# Editing a minibinder against a Clostridium DUF1540 protein

The target was a DUF1540 domain-containing protein from Clostridium, possibly one domain of the full protein. Its binding site spanned helices and loops, with a hydrophobic stretch bordered by charged side chains. All structures and binding effects here came from computation rather than measurement.

Target: MDFYKRVEENLKKICEECKFNGTSQCIPSRCIIGFASNAIRTAKIKGQQTIEDGTKLIPQDDMKVYDENLIAKSIASVCALCKECKENHDENCIVSLVRRSLENTHLKEDIIYPGNILMYLVNVAEQDRAFSEKIRNEYIQIMEEYKKQLHIDKSVIF

Starting binder: NNFSKEDLKLIKLELDMLVDELVEAKENGEDEERIEYIKSKMEMLKSFIGEELYEEILKEVLQ

A model of the two together, with the target as the first chain:
């Protein structure tokens, strides 16, 4: 499963529903989704991984109202992608920056991602339980799909 | 330990995936550092949900 592609597709769906899409009022450098899309493309193409001072580049004045279901789906796909990047706990990690930017569309306080989806969802639930449950349900669907593509014989080890 | 049905499903998926990673790492002859990393993630999960629930779910995953 190509997790970068899944994240890109989910972000594109947010843009497709945006009323500014295709107009002169669409300014990607001032848009949370524009930042996230560009960051993910950069990570995918370069195989790398950080943006120096990247938290300063997250748009702070994006006042658009986003569909929270699409945002939760996007965050879940970023969490699935991050499973390979958990060893890089740098605050400037591109995947972490993308997740944080998406969180800013809905949540008031920064969320710590402790390298564990379960603990992350607890932290999200402290601010918004319904939103945490949306992320959880989307993440389960992604990982169930991924699991079906795996062909692992556990009897070899146990 | 008031995990919802959906939370338990996620927990089982996470453990199932960690076991898959461990099997794959051993079959591919990956180094000791990778294997210990996977085991440390399994220990984190065990610490999060408690030993009793962890062993119950692990038993299910290995069937």
């Amino acid at each position: 499963m190509d997790f970068y592609k899944r994240v890109e597709e989910n972000l594109k769906k947010i843009c497709e529903e945006c009323k500014f899409n295709g107009t002169s009022q669409c300014i990607p450098s001032r848009c949370i989704i524009g930042f996230a899309s560009n960051a993910i493309r950069t990570a995918k193409i370069k195989g790398q991984q950080t943006i120096e001072d990247g938290t300063k580049l997250i748009p702070q004045d994006d006042m658009k109202v986003y569909d929270e279901n699409l945002i939760a789906k996007s965050i879940a796909s970023v969490c699935a992608l991050c499973k390979e990047c958990k060893e890089n706990h740098d605050e400037n990690c591109i995947v972490s920056l993308v997740r944080r930017s998406l969180e800013n569309t809905h949540l008031k306080e920064d969320i710590i991602y402790p390298g564990n989806i379960l603990m992350y969802l607890v932290n999200v639930a402290e601010q918004d339980r319904a939103f945490s449950e949306k992320i959880r349900n989307e993440y389960i669907q992604i990982m169930e799909e991924y699991k079906k593509q795996l062909h692992i014989d556990k009897s070899v080890i146990f | 330990n008031n995990f919802s049905k959906e939370d338990l499903k996620l927990i089982k998926l996470e453990l199932d995936m960690l076991v898959d990673e461990l099997v794959e790492a051993k079959e591919n002859g990956e180094d000791e550092e990778r294997i210990e990393y996977i085991k440390s993630k399994m220990e984190m999960l065990k610490s999060f949900i408690g030993e009793e629930l962890y062993e119950e779910i692990l038993k299910e995953v290995l069937q």

The binder had 63 residues in three helices. Its first helix lay along target L118, Y139, I140 and M143, with acidic side chains reaching target K83, R136, K147 and K154. Each candidate was made by editing the incumbent, the highest-ranked binder up to that point.

## 1. Positions 6, 13, 27 and 34

The first candidate combined E to D at position 6, L to P at 13, E to Q at 27 and R to E at 34. It ranked far lower and had no reliable placement on the target. Binder L13 had rested against target I140 and E144. Proline there probably disrupted the main binding helix, though the edits could not be separated.

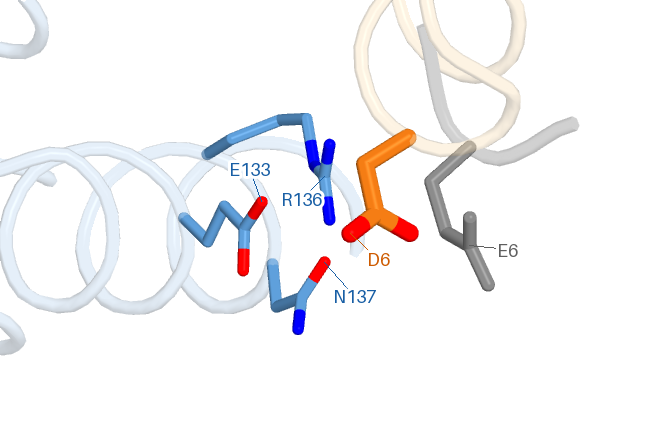
E to D at position 6, overlaid on the incumbent's pose near target E133, R136 and N137, with the old side chain gray, the new one orange and target residues blue. Here and below, any dashes link polar atoms that lie close in one sampled model; the description keeps to bonds found in a majority of the models.

## 2. Position 13

On its own, L to M at position 13 was expected to hurt. Methionine kept leucine's contacts and added target M143, but farther along the helix, binder D16 and V19 lost target K154, and binder D20 lost target I152. The longer side chain may have shifted how the helix sat.

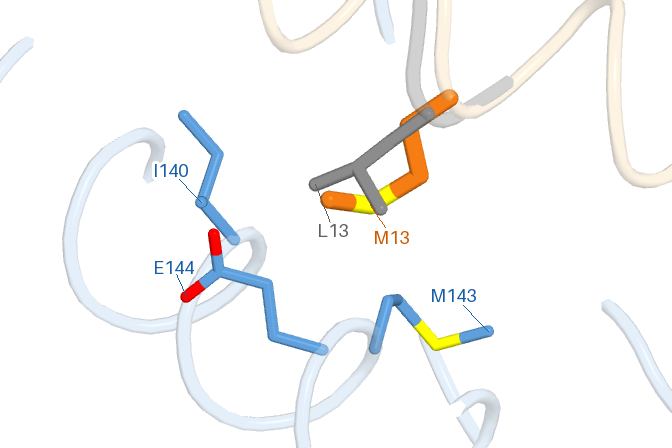
L to M at position 13, with target I140, M143 and E144.

## 3. Position 17

The reverse swap, M to L at position 17, ranked higher and became the incumbent. Both side chains, midway along the first helix, touched target M143, Y146 and K147, so the contacts did not explain the gain. Leucine may have fitted this largely hydrophobic spot with less flexibility to give up.

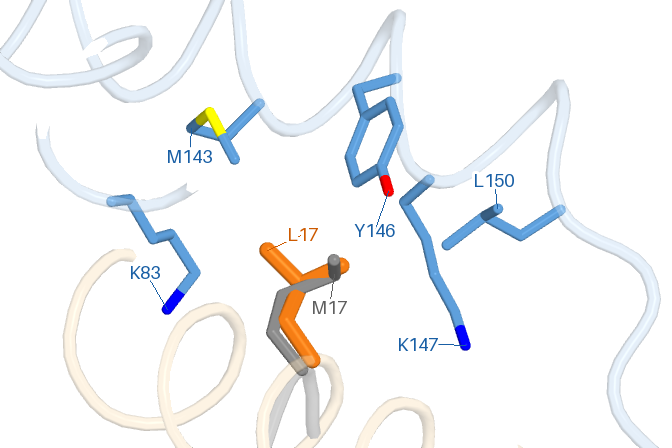
M to L at position 17, with target M143, Y146 and K147.

## 4. Positions 6, 10, 14 and 19

Next came E to F at position 6, L to E at 10, E to G at 14 and V to T at 19. The candidate ranked far lower, with its binding position unresolved. Plausible causes included putting a charge where binder L10 had met target L118, Y139 and I140, and removing binder E14's polar bonds to target K83 and Y139.

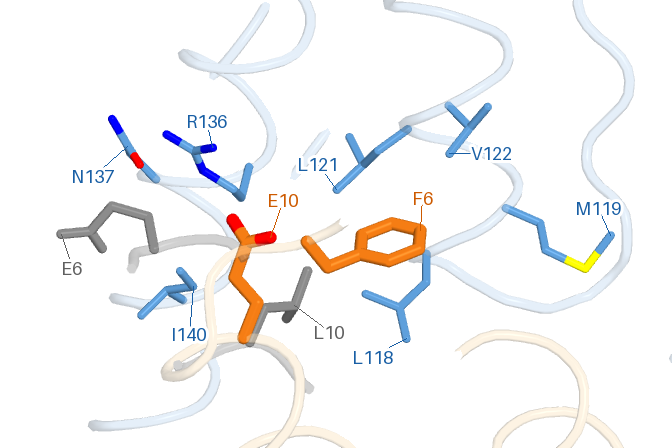
L to E at position 10 and E to F at 6, overlaid on the incumbent's pose near target L118, R136 and I140.

## 5. Positions 16, 21, 22 and 45

Together, D to W at position 16, E to N at 21, L to W at 22 and L to F at 45 were expected to hurt badly. Binder W16 leaned against target K147 and L150 but could not replace aspartate's salt bridges to target K147 and K154. Binder D20 also lost its bridge to target K147, and position 22 let go of target I157. Closer contact between binder F45 and target L118 apparently could not compensate.

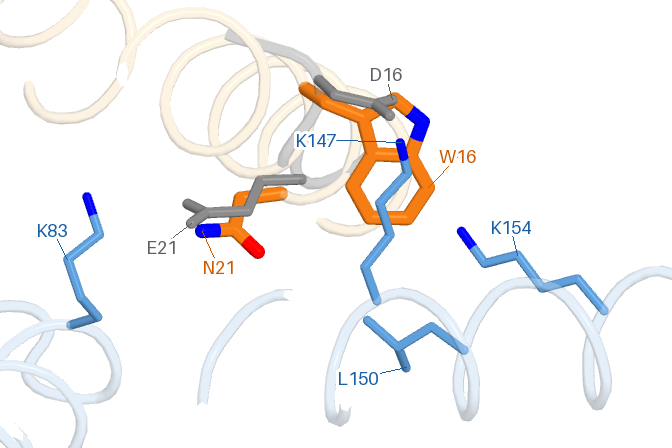
D to W at position 16 and E to N at 21, with target K83, K147, L150 and K154.

## 6. Positions 9, 18, 45 and 57

This candidate carried K to H at position 9, L to T at 18, L to I at 45 and I to T at 57. It ranked higher, and all four edits were kept. Binder H9 traded lysine's salt bridge with target E144 for a hydrogen bond. Binder T18 offered a hydroxyl to target K83, which leucine could not do. From the second helix, I45 settled against target L118, previously only grazed, while binder T57 stayed off the interface. No single edit could claim the gain.

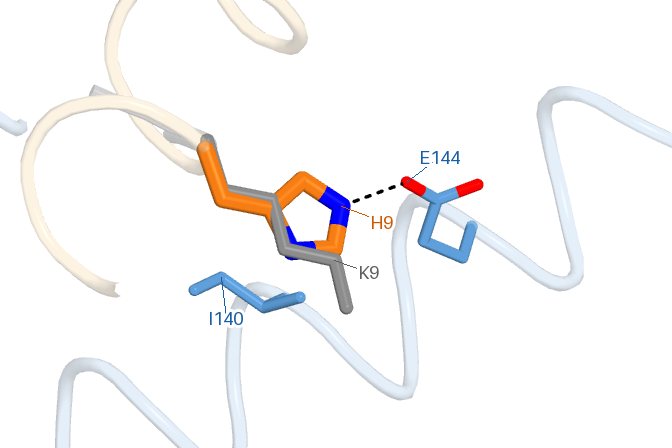
K to H at position 9, with target I140 and E144.

## 7. Position 51

With E to D at position 51, the ranking was essentially unchanged, and the incumbent stayed. Neither acid made lasting contact with the target from this spot in the third helix, which probably explained the indifference.

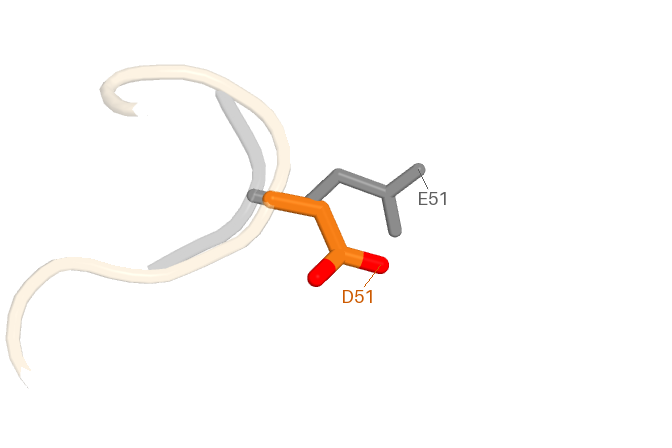
E to D at position 51, with no target residue near enough to draw.

## 8. Position 6

Tried alone, E to D at position 6 ranked about level and was not kept. Aspartate, near the start of the first helix, stayed against target R136 and added a salt bridge to it. An exposed ion pair may be worth little when water competes for both partners. The result also suggested that this edit had not sunk the first candidate.

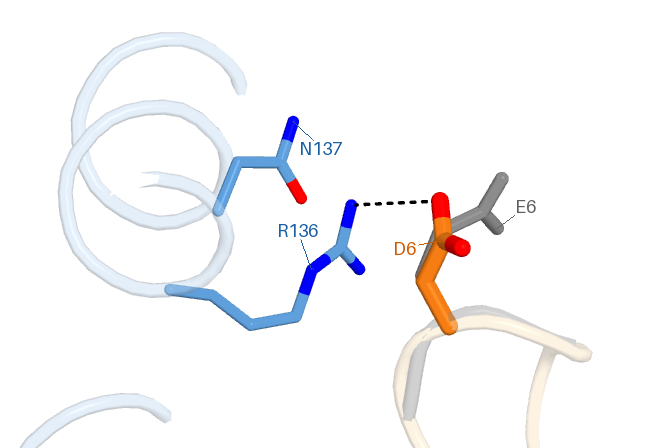
E to D at position 6, with target R136 and N137.

## 9. Positions 10, 13, 21 and 24

The edits were L to I at position 10, L to A at 13, E to D at 21 and E to I at 24. This combination ranked far lower. Binder I10 retained leucine's partners and I24 met target I152, while binder D21 bridged to target K83 but sat near the like-charged target E84. The likeliest loss was at position 13, where alanine no longer reached target I140, M143 or E144.

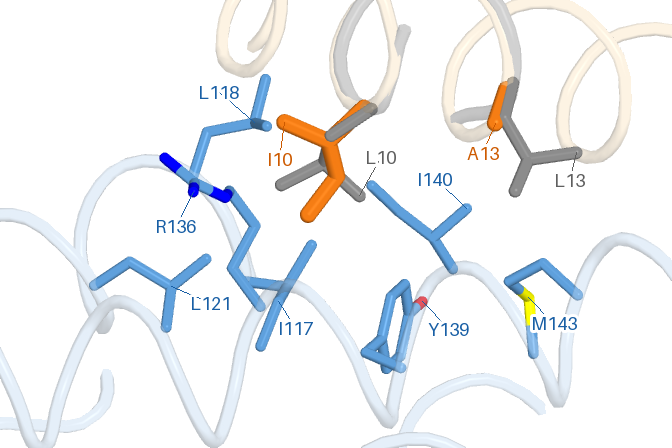
L to I at position 10 and L to A at 13, with target L118, Y139, I140 and M143.

## 10. Positions 13, 23, 34 and 62

A candidate with L to R at position 13, V to I at 23, R to S at 34 and L to I at 62 was expected to hurt. Binder R13 paired with target E144, but left the hydrophobic target I140 and M143 and approached the positive target K147. Binder S34 lost arginine's hydrogen bond to the backbone of target K86. Both isoleucines preserved the old contacts, making them less likely culprits.

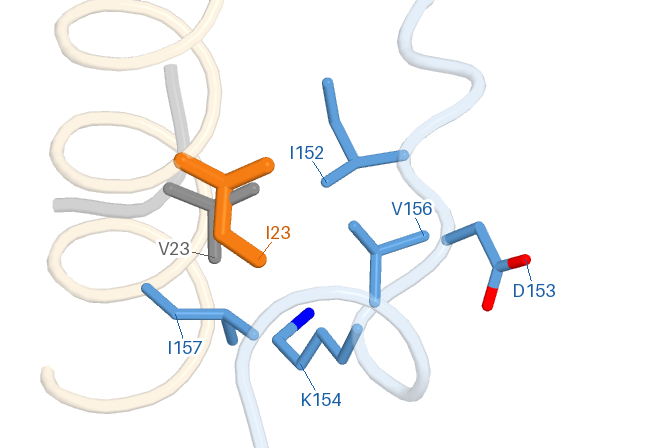
V to I at position 23, with target I152, K154 and I157.

## 11. Positions 21, 24, 27 and 41

Here E to D at position 21 joined E to M at 24, E to V at 27 and K to E at 41. The candidate ranked higher and took over as incumbent. Binder K41, in the second helix, had sat near the equally positive target K83. Now binder E41 and D21 both formed salt bridges with target K83 and K86. Binder M24 lay against target I152, which glutamate had only brushed, while binder V27 loosened the contact with target V156. Turning repulsion into attraction probably contributed, although no edit was isolated.

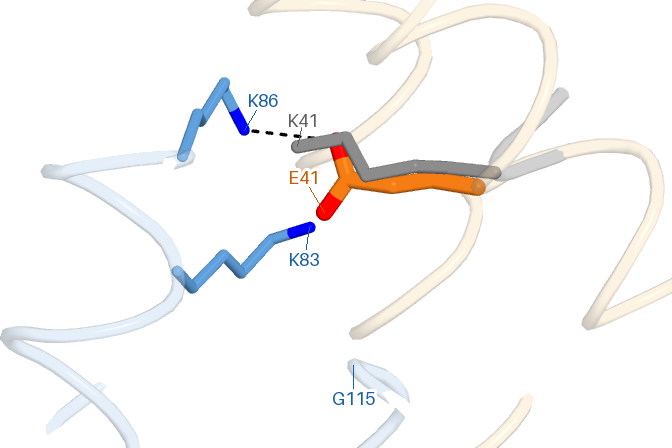
K to E at position 41, with target K83, K86 and G115.

## 12. Positions 9, 14, 23 and 26

Combining H to E at position 9, E to Y at 14, V to E at 23 and K to L at 26 gave a lower-ranked design. Binder E9 faced target E144 with a like charge instead of a hydrogen bond. Binder Y14 reached target L118 but gave up the polar bonds to target K83 and Y139. Binder E23 withdrew from the hydrophobic target I152, I157 and F158, and binder L26 also lost target I157. Any of these could have mattered.

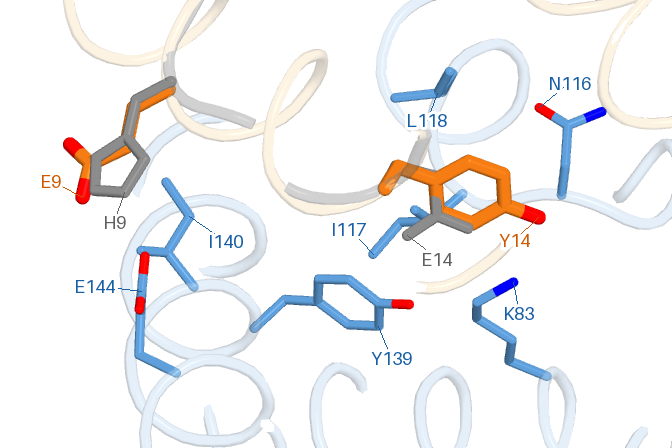
E to Y at position 14 and H to E at 9, with target K83, L118, Y139 and E144.

## 13. Positions 7, 20, 34 and 41

The set of D to A at position 7, D to P at 20, R to Q at 34 and E to Q at 41 was expected to hurt severely. Salt bridges vanished along the site: binder position 7 lost target R136, position 20 lost target K147 and K154, and position 41 lost target K83 and K86. Binder Q34 only skimmed target K86, and proline may also have bent the first helix.

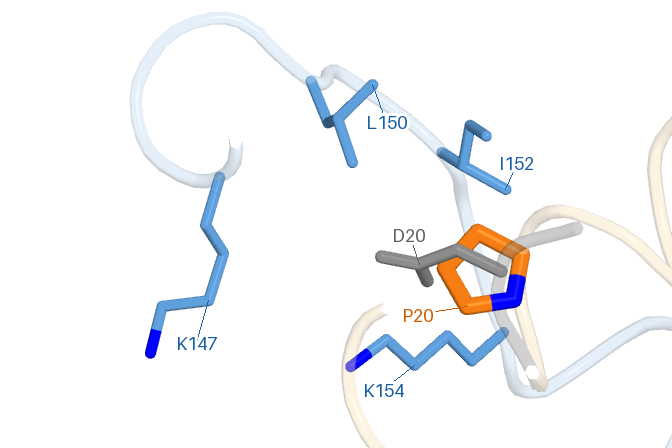
D to P at position 20, with target K147, L150, I152 and K154.

## 14. Positions 10, 17, 37 and 45

This candidate made L to P at position 10, L to I at 17, Y to N at 37 and I to F at 45. It ranked lower. Binder P10 lost target Y139, and neighboring binder I11 lost target L118, hinting at a distorted helix. Binder I17 and F45 kept their partners and added target K83 and N116, respectively. Binder N37 exchanged side-chain packing against target K86 for a hydrogen bond to its backbone.

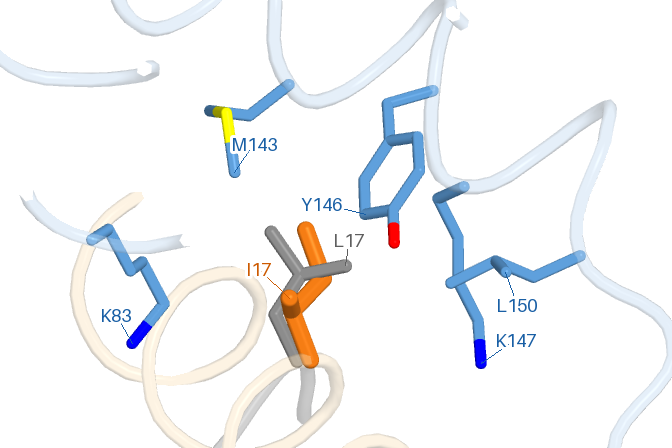
L to I at position 17, with target K83, M143, Y146 and K147.

## 15. Positions 6, 14, 24 and 45

With E to P at position 6, E to K at 14, M to N at 24 and I to R at 45, the design ranked far lower. No trustworthy complex emerged. Judging from the incumbent, binder K14 would have confronted the positive target K83, and binder R45 would have pressed a charge against the hydrophobic target L118.

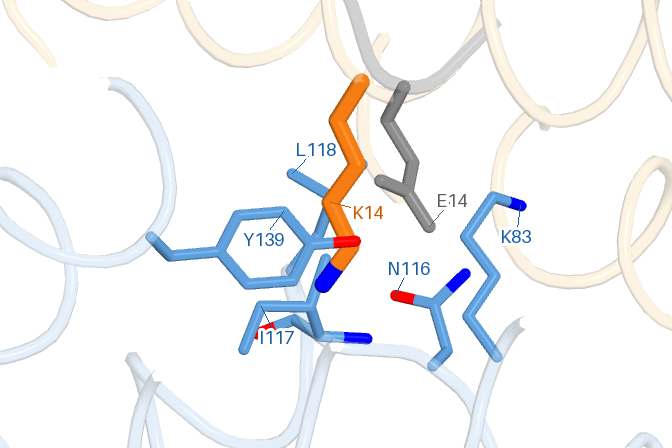
E to K at position 14, overlaid on the incumbent's pose near target K83, I117 and Y139.

## 16. Positions 6, 13, 14 and 21

The edits E to S at position 6, L to Y at 13, E to D at 14 and D to S at 21 were expected to hurt greatly. Binder D14 still paired with target K83 but lost target I117 and Y139, suggesting that reach mattered as well as charge. Binder Y13 gave up target I140 for K147, binder S21 lost the bridges to target K83 and K86, and binder S6 only grazed target R136.

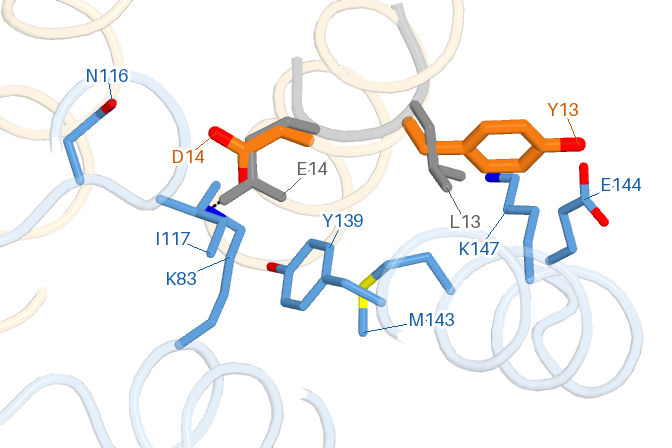
E to D at position 14 and L to Y at 13, with target K83, I117, Y139 and M143.

## What the predictions favored

The best design was candidate 11, which also carried the edits from candidates 3 and 6. It ranked far higher than the start, with a confidently predicted interface.

Final binder: NNFSKEDLHLIKLELDLTVDDLVMAKVNGEDEERIEYIKSEMEMIKSFIGEELYEETLKEVLQ

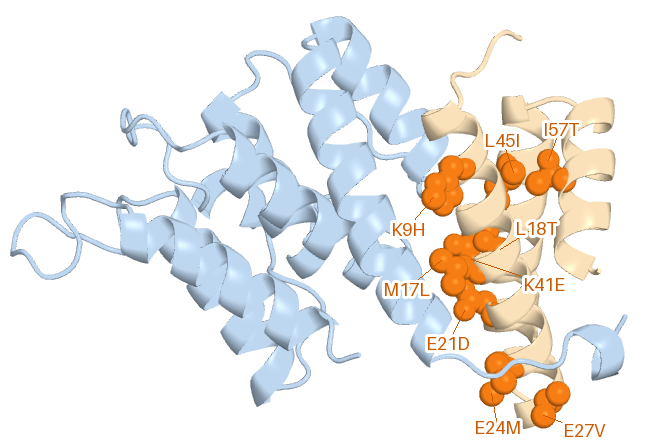
The final complex, with the target pale blue, the binder pale orange and side chains that differ from the start as orange spheres.

The predictions favored a hydrophobic strip on the binder: L10, I11, I45 and F48 around target L118, L13 and L17 around target M143, and V23 and M24 against target I152. Single edits supported leucine over methionine at both 13 and 17, while most other preferences rested on combined edits.

Around that strip, they favored binder acids facing target bases: D7 at R136, D16 and D20 at K147 and K154, and D21 and E41 at K83 and K86. Binder position 14 suited glutamate, long enough to link target K83 and Y139, while binder H9 and T18 supplied hydrogen bonds to target E144 and K83.

The modelled results argued against prolines in the first helix, charges in the hydrophobic strip, positive side chains near target K83, and trading away the acids that paired with the target's lysines.